Engineer: The target is a biotin-binding protein from Alphaproteobacteria.

Target sequence: MTDIMIPNLGNEISEAEITEWLVGIGEEVEEGDVVLLISTTKTALEIEAPVSGKISQINFSEGDLVQIGDVVGQIE

Starting binder: SLNLADNRTPIQRVQHVQILTRATRTQARRGRADFARRLLERLRGALGRASEEISRATADRIVRELEELIDREAALAQ

In silico complex, binder last:
Amino acid sequence: MTDIMIPNLGNEISEAEITEWLVGIGEEVEEGDVVLLISTTKTALEIEAPVSGKISQINFSEGDLVQIGDVVGQIE
Amino acid sequence: SLNLADNRTPIQRVQHVQILTRATRTQARRGRADFARRLLERLRGALGRASEEISRATADRIVRELEELIDREAALAQ
């Protein structure tokens, strides 16, 4: 089981908004697949699957605010 | 409350399109047609939101090229 986490977003940016989940619970992904799009005040960023596996958990909905280090989902 | 912009600046709108285009192409080339088609539908939305930055002609060409790629790779994966 591996956490999908919000990474460091750059200098002085500590939060982002969930723009879009590209995968759902139960879906198989490969390491490096883009699974989530987030937006900061200045840019859009992709979050990639850290490992191959099945999405087992999604903790935040589109439009939610998240911060660096938040666990937004899990892969098993 | 709705976020007023999924991508708040012209740069973010274009970045969103670029990310989805690349992701769709990757999944299409892997033969994951159902996933690639879902990503393509999201890309259509992003292209619509970026209509001031990306012309309709360019948007239509991007979508057509990806549809053709998805179909070709799906046929090979059968």

Analyst: Every structure and binding outcome here is a computed prediction, not a measurement.

Engineer: Would you expect glutamate in place of the binder's Thr9 to destabilise the complex?

Analyst: No, stability likely stays about the same. Neither side chain at this loop position keeps contact with the target. The starting design remains the running best.

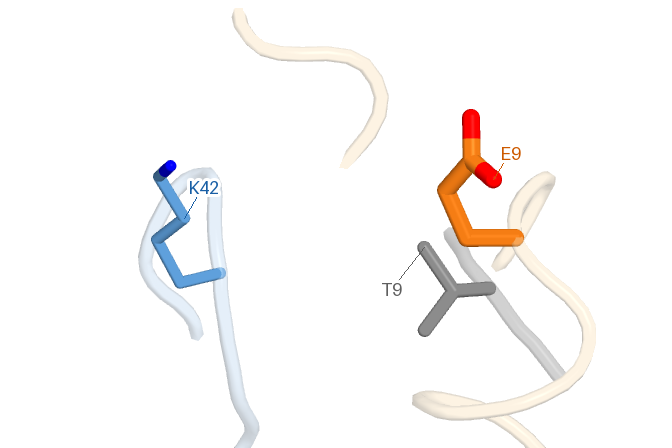
Glutamate in place of Thr9, with the old side chain gray, the new one orange and target Lys42 blue. Throughout, dashed lines are the polar contacts of just the one model drawn; the description keeps to bonds found in a majority of the models.

Engineer: How does valine in place of His16 stack up against the running best?

Analyst: Ahead on predicted binding. In helix 1, histidine hydrogen-bonds to target Glu20 and rests against Leu37. Valine only grazes target Leu37 and Ala44, but binder Ile19 gains packing against target Leu45, so a smaller residue may let the helix settle better. Val16 carries forward.

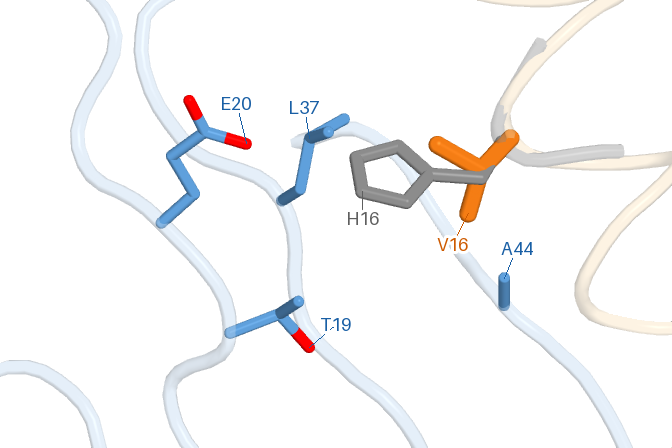
Valine in place of His16, with target Thr19, Glu20, Leu37 and Ala44.

Engineer: Claim: asparagine in place of Arg22, with tyrosine in place of Arg38, makes a better binder. Agree or disagree?

Analyst: Disagree; predicted binding is far worse. Arg22 in helix 1 and Arg38 in helix 2 form salt bridges with target Glu46 and Glu27, respectively. Without them, no reliable bound arrangement emerges. Lost charge pairing is plausible, though neither swap is isolated.

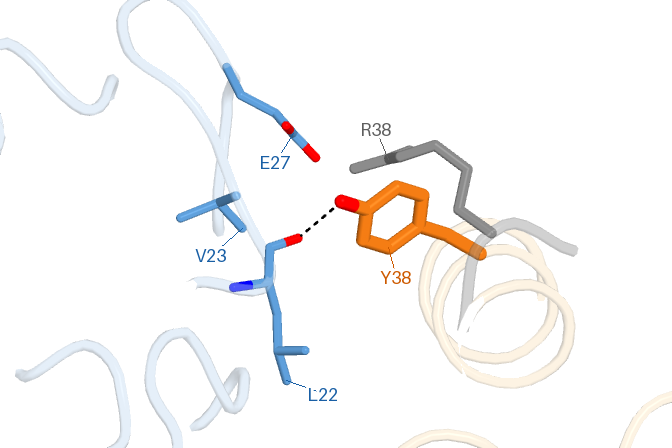
Tyrosine in place of Arg38, with target Leu22, Val23 and Glu27.

Engineer: Would isoleucine in place of Ala5 destabilise the complex?

Analyst: Yes, likely so. This loop alanine brushes target Glu17, and isoleucine adds only glancing contact with Ile18 and Thr19. Binder Leu4 leaves target Thr41, while binder Arg32 trades its salt bridge with target Glu30 for a hydrogen bond to Glu28's backbone, perhaps a poor exchange.

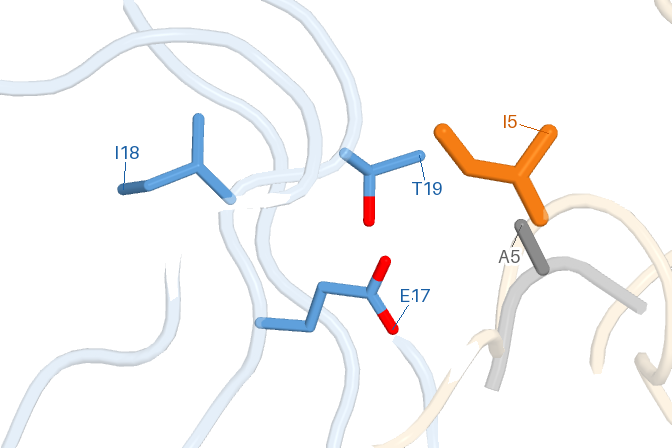
Isoleucine in place of Ala5, with target Glu17, Ile18 and Thr19.

Engineer: How does methionine in place of Ala23 compare with the running best?

Analyst: Far behind in the predictions. This helix 1 alanine sits against target Val34, and the methionine design cannot be placed with confidence. There may be little room for a long side chain.

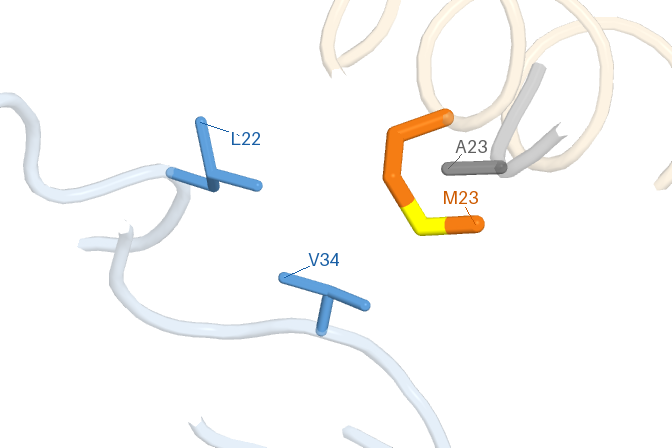
Methionine in place of Ala23, with target Leu22 and Val34.

Engineer: Claim: tyrosine in place of Ala23 improves binding. Agree?

Analyst: Disagree; it is predicted to bind worse. Tyrosine meets target Leu22 and Val34 and hydrogen-bonds to Val34's backbone. But the binder shifts, gaining some contacts while its Leu4 loses target Ser39, Thr40 and Thr41. Bulk here seems to displace the binder.

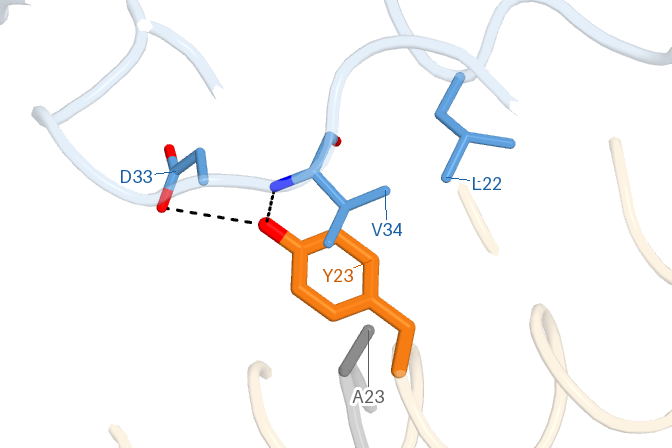
Tyrosine in place of Ala23, with target Leu22, Asp33 and Val34.

Engineer: Would you expect asparagine in place of Leu2 to destabilise the complex?

Analyst: No, it is likely stabilised, and Asn2 joins the running best. The loop leucine lies against target Glu15, Ala16 and Leu65, whereas asparagine has no lasting partner. Binder Leu4 loses packing too, so the contacts don't explain the gain.

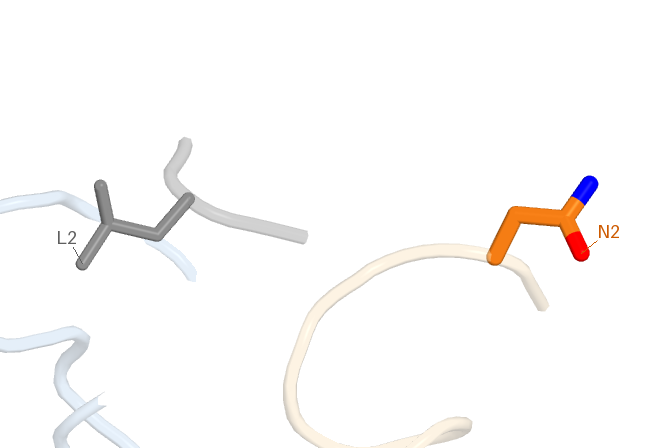
Asparagine in place of Leu2, with the old binder overlaid on the new pose and no target residue near enough to draw.

Engineer: Where does phenylalanine in place of Arg38 stand against the running best?

Analyst: Far behind on computed binding, with no dependable pose. Phenylalanine cannot reproduce the salt bridge to target Glu27, and this lone swap suggests that the charge matters.

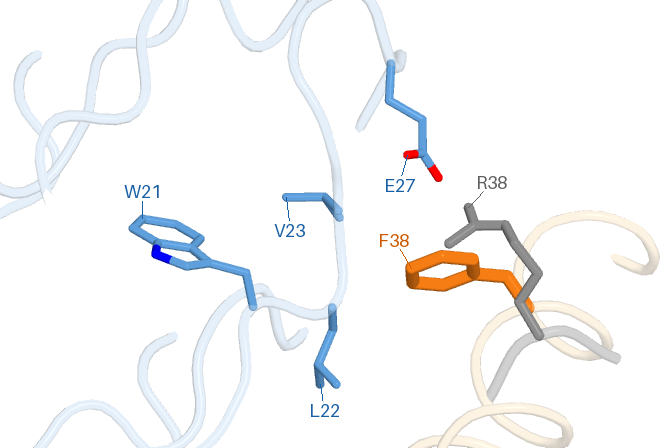
Phenylalanine in place of Arg38, with target Trp21, Leu22, Val23 and Glu27.

Engineer: Claim: glutamate in place of Gln27 gives a better binder. Your view?

Analyst: Disagree; expected binding is much worse. This helix 1 glutamine hydrogen-bonds to target Asp33, while the glutamate design finds no convincing placement. The two negative charges probably repel.

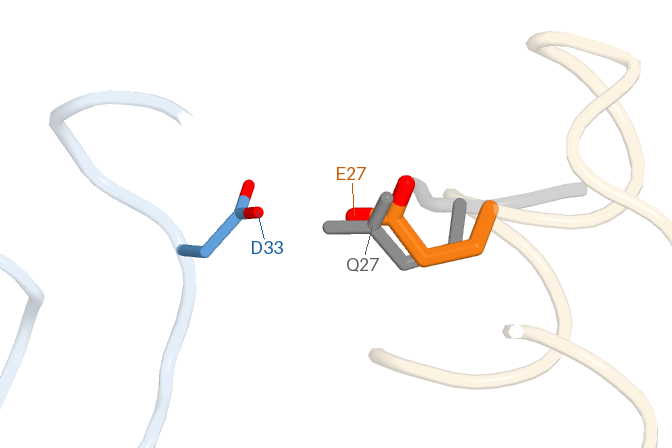
Glutamate in place of Gln27, with target Asp33.

Engineer: Is alanine in place of Ile19 likely to destabilise the complex?

Analyst: Yes, severely, by prediction. Isoleucine reaches from helix 1 to target Leu37, Leu45 and Glu46. Alanine is probably too short to cover that patch, and the binder's position becomes uncertain.

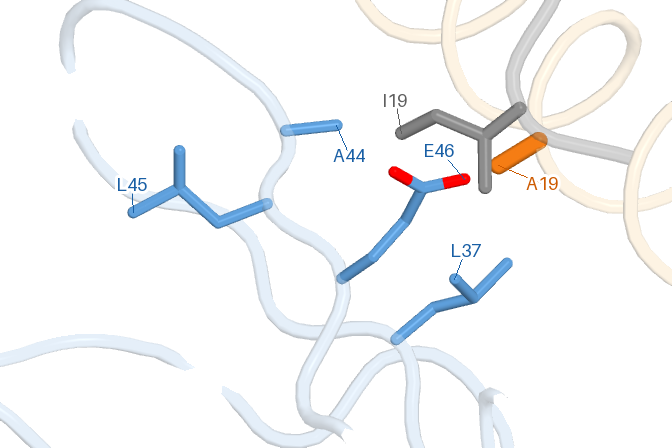
Alanine in place of Ile19, with target Leu37, Ala44, Leu45 and Glu46.

Engineer: How does serine in place of Gln12, plus tyrosine in place of Gln27, stack up?

Analyst: Far behind on modelled binding. Gln12 in helix 1 hydrogen-bonds to the target backbone at Thr40 and Thr43; serine merely skims Ser39. Tyrosine trades the hydrogen bond with target Asp33 for packing there and a bond to Val34's backbone. Binder Ile19 also loses target Leu45. Either swap could be responsible.

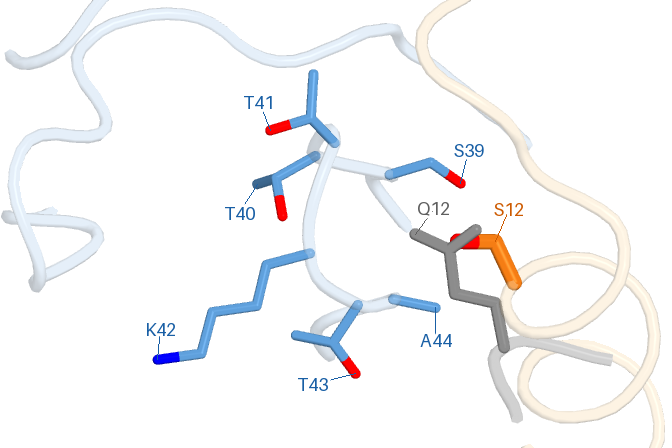
Serine in place of Gln12, with target Ser39 through Ala44.

Engineer: Claim: leucine in place of Gln15 beats the running best. Agree or disagree?

Analyst: Disagree; predicted binding falls sharply, and no trustworthy pose remains. This helix 1 glutamine hydrogen-bonds to target Thr43 and Ala44's backbone. Leucine's side chain can do neither, which likely explains the drop.

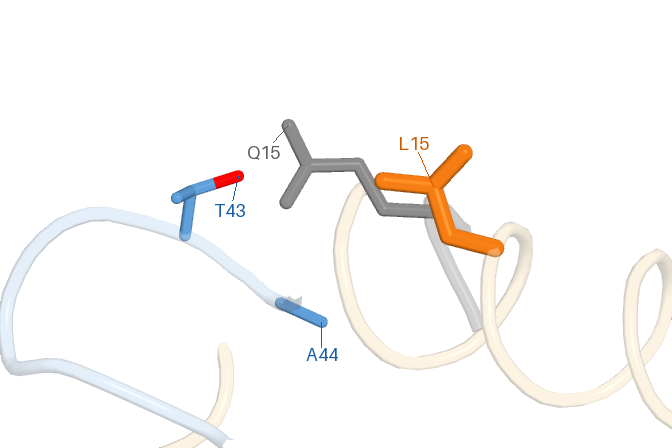
Leucine in place of Gln15, with target Thr43 and Ala44.

Engineer: Would isoleucine in place of Leu20, with tyrosine in place of Arg32, destabilise the complex?

Analyst: Yes, likely by a lot. Leu20 in helix 1 nestles against target Leu22 and Leu37. The loop's Arg32 pairs with target Asp33 and contacts Glu28 and Glu30. The new design has no clear placement; altered branching, lost charge or both might be why.

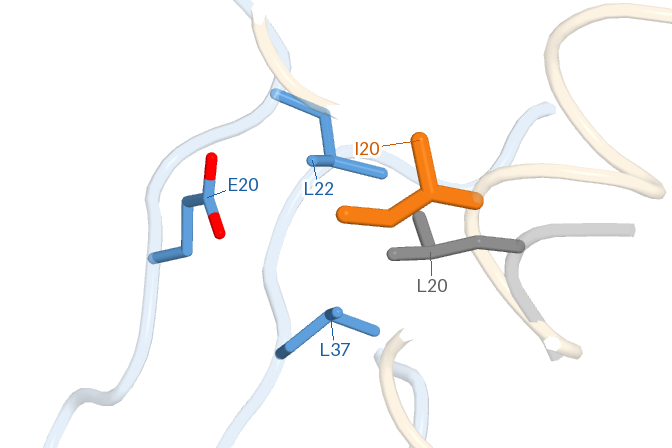
Isoleucine in place of Leu20, with target Glu20, Leu22 and Leu37.

Engineer: How does histidine in place of Arg42 fare against the running best?

Analyst: It is predicted to come out ahead, so His42 stays. In helix 2, arginine forms a salt bridge with target Glu20, bonds to Trp21's backbone and touches Leu22. Histidine hydrogen-bonds to Glu20 and lies against both it and Leu22. The compact ring may fit better, although binder Gln12 loses its bond to target Thr43's backbone.

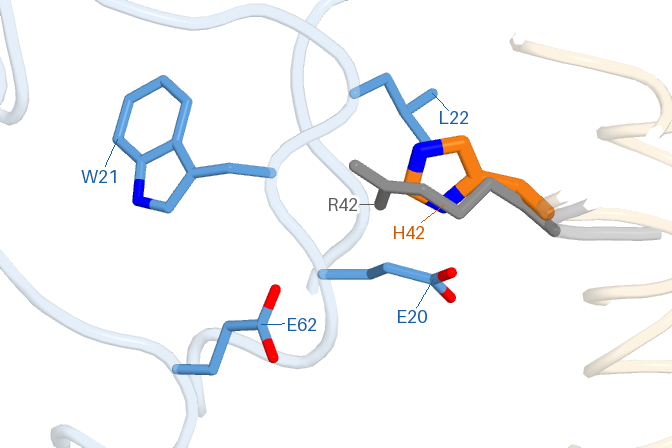
Histidine in place of Arg42, with target Glu20, Trp21, Leu22 and Glu62.

Engineer: Claim: histidine in place of Ile19, with phenylalanine in place of Arg32, binds better. Agree?

Analyst: Disagree; computed binding is far worse, without a credible pose. Ile19 covers target Ala44, Leu45 and Glu46, and Arg32 forms salt bridges with target Glu30 and Asp33. Packing and charge pairing may both suffer, but their effects can't be separated.

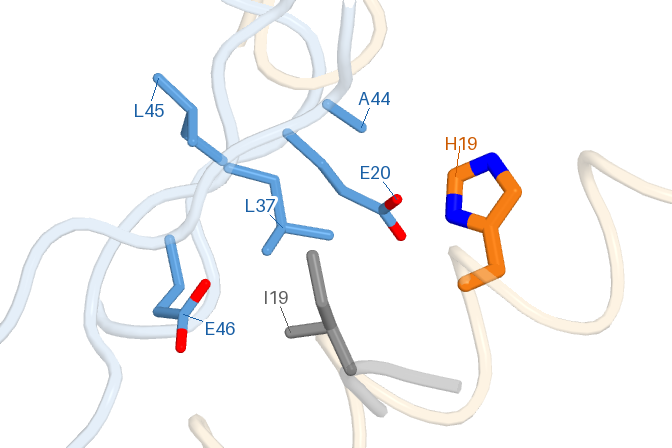
Histidine in place of Ile19, overlaid on the earlier pose, with target Leu37, Ala44, Leu45 and Glu46.

Engineer: Would alanine in place of Leu4, with leucine in place of Arg8, destabilise the complex?

Analyst: No, it is likely stabilised, and both loop swaps are kept. Ala4 still touches target Glu17 but lacks leucine's backbone hydrogen bond to it and contact with Thr41. Leu8 rests on target Thr19, as arginine does. Binder Ala5 and Ile19 also lose contacts, so the gain has no evident explanation, and neither swap earns sole credit.

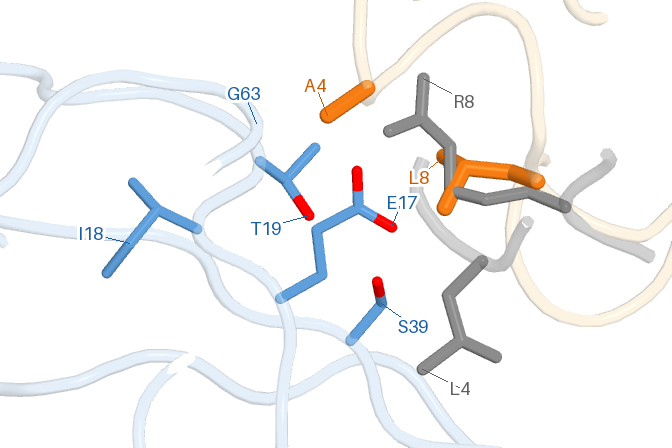
Alanine in place of Leu4 and leucine in place of Arg8, with the old binder overlaid on the new pose beside target Glu17, Ile18 and Thr19.

Engineer: Which design is best overall?

Analyst: The one carrying Asn2, Ala4, Leu8, Val16 and His42. It is predicted to bind far better than the start, with a confidently modelled interface.

Final binder: SNNAADNLTPIQRVQVVQILTRATRTQARRGRADFARRLLEHLRGALGRASEEISRATADRIVRELEELIDREAALAQ

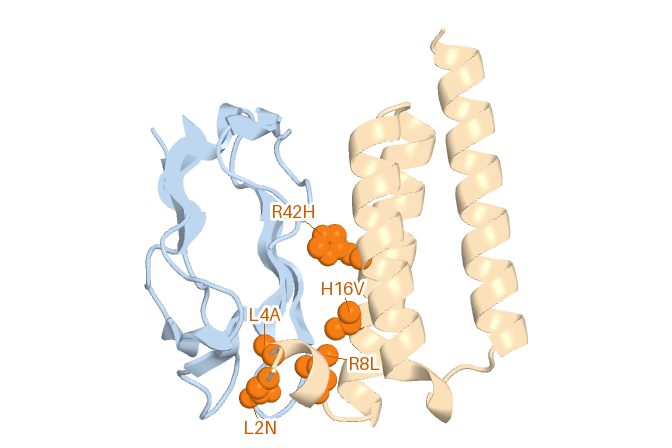
The final complex, with the target pale blue, the binder pale orange and changed side chains as orange spheres.

Engineer: What does this target want from a binder?

Analyst: The predictions favor a nonpolar centre: binder Ile19, Leu20, Phe35 and Leu39 against target Leu22, Val23, Leu37 and Leu45, with a small Ala23 facing target Val34. They favor glutamines at binder positions 12, 15 and 27, hydrogen-bonding to target Thr40, Thr43, Ala44 and Asp33. Around these, binder arginines meet target acids: Arg22 with Glu46, Arg30 and Arg32 with Glu30 and Asp33, Arg38 with Glu27, and Arg49 with Glu20.

On the binder, they also favor compact residues, valine at 16 and histidine at 42. They disfavor bulk at 5 or 23, an acid at 27, shortening Ile19, leucine at 15 and aromatics in place of Arg38. The binder's opening loop can shed contacts while predicted binding improves, so more contact alone is a poor guide.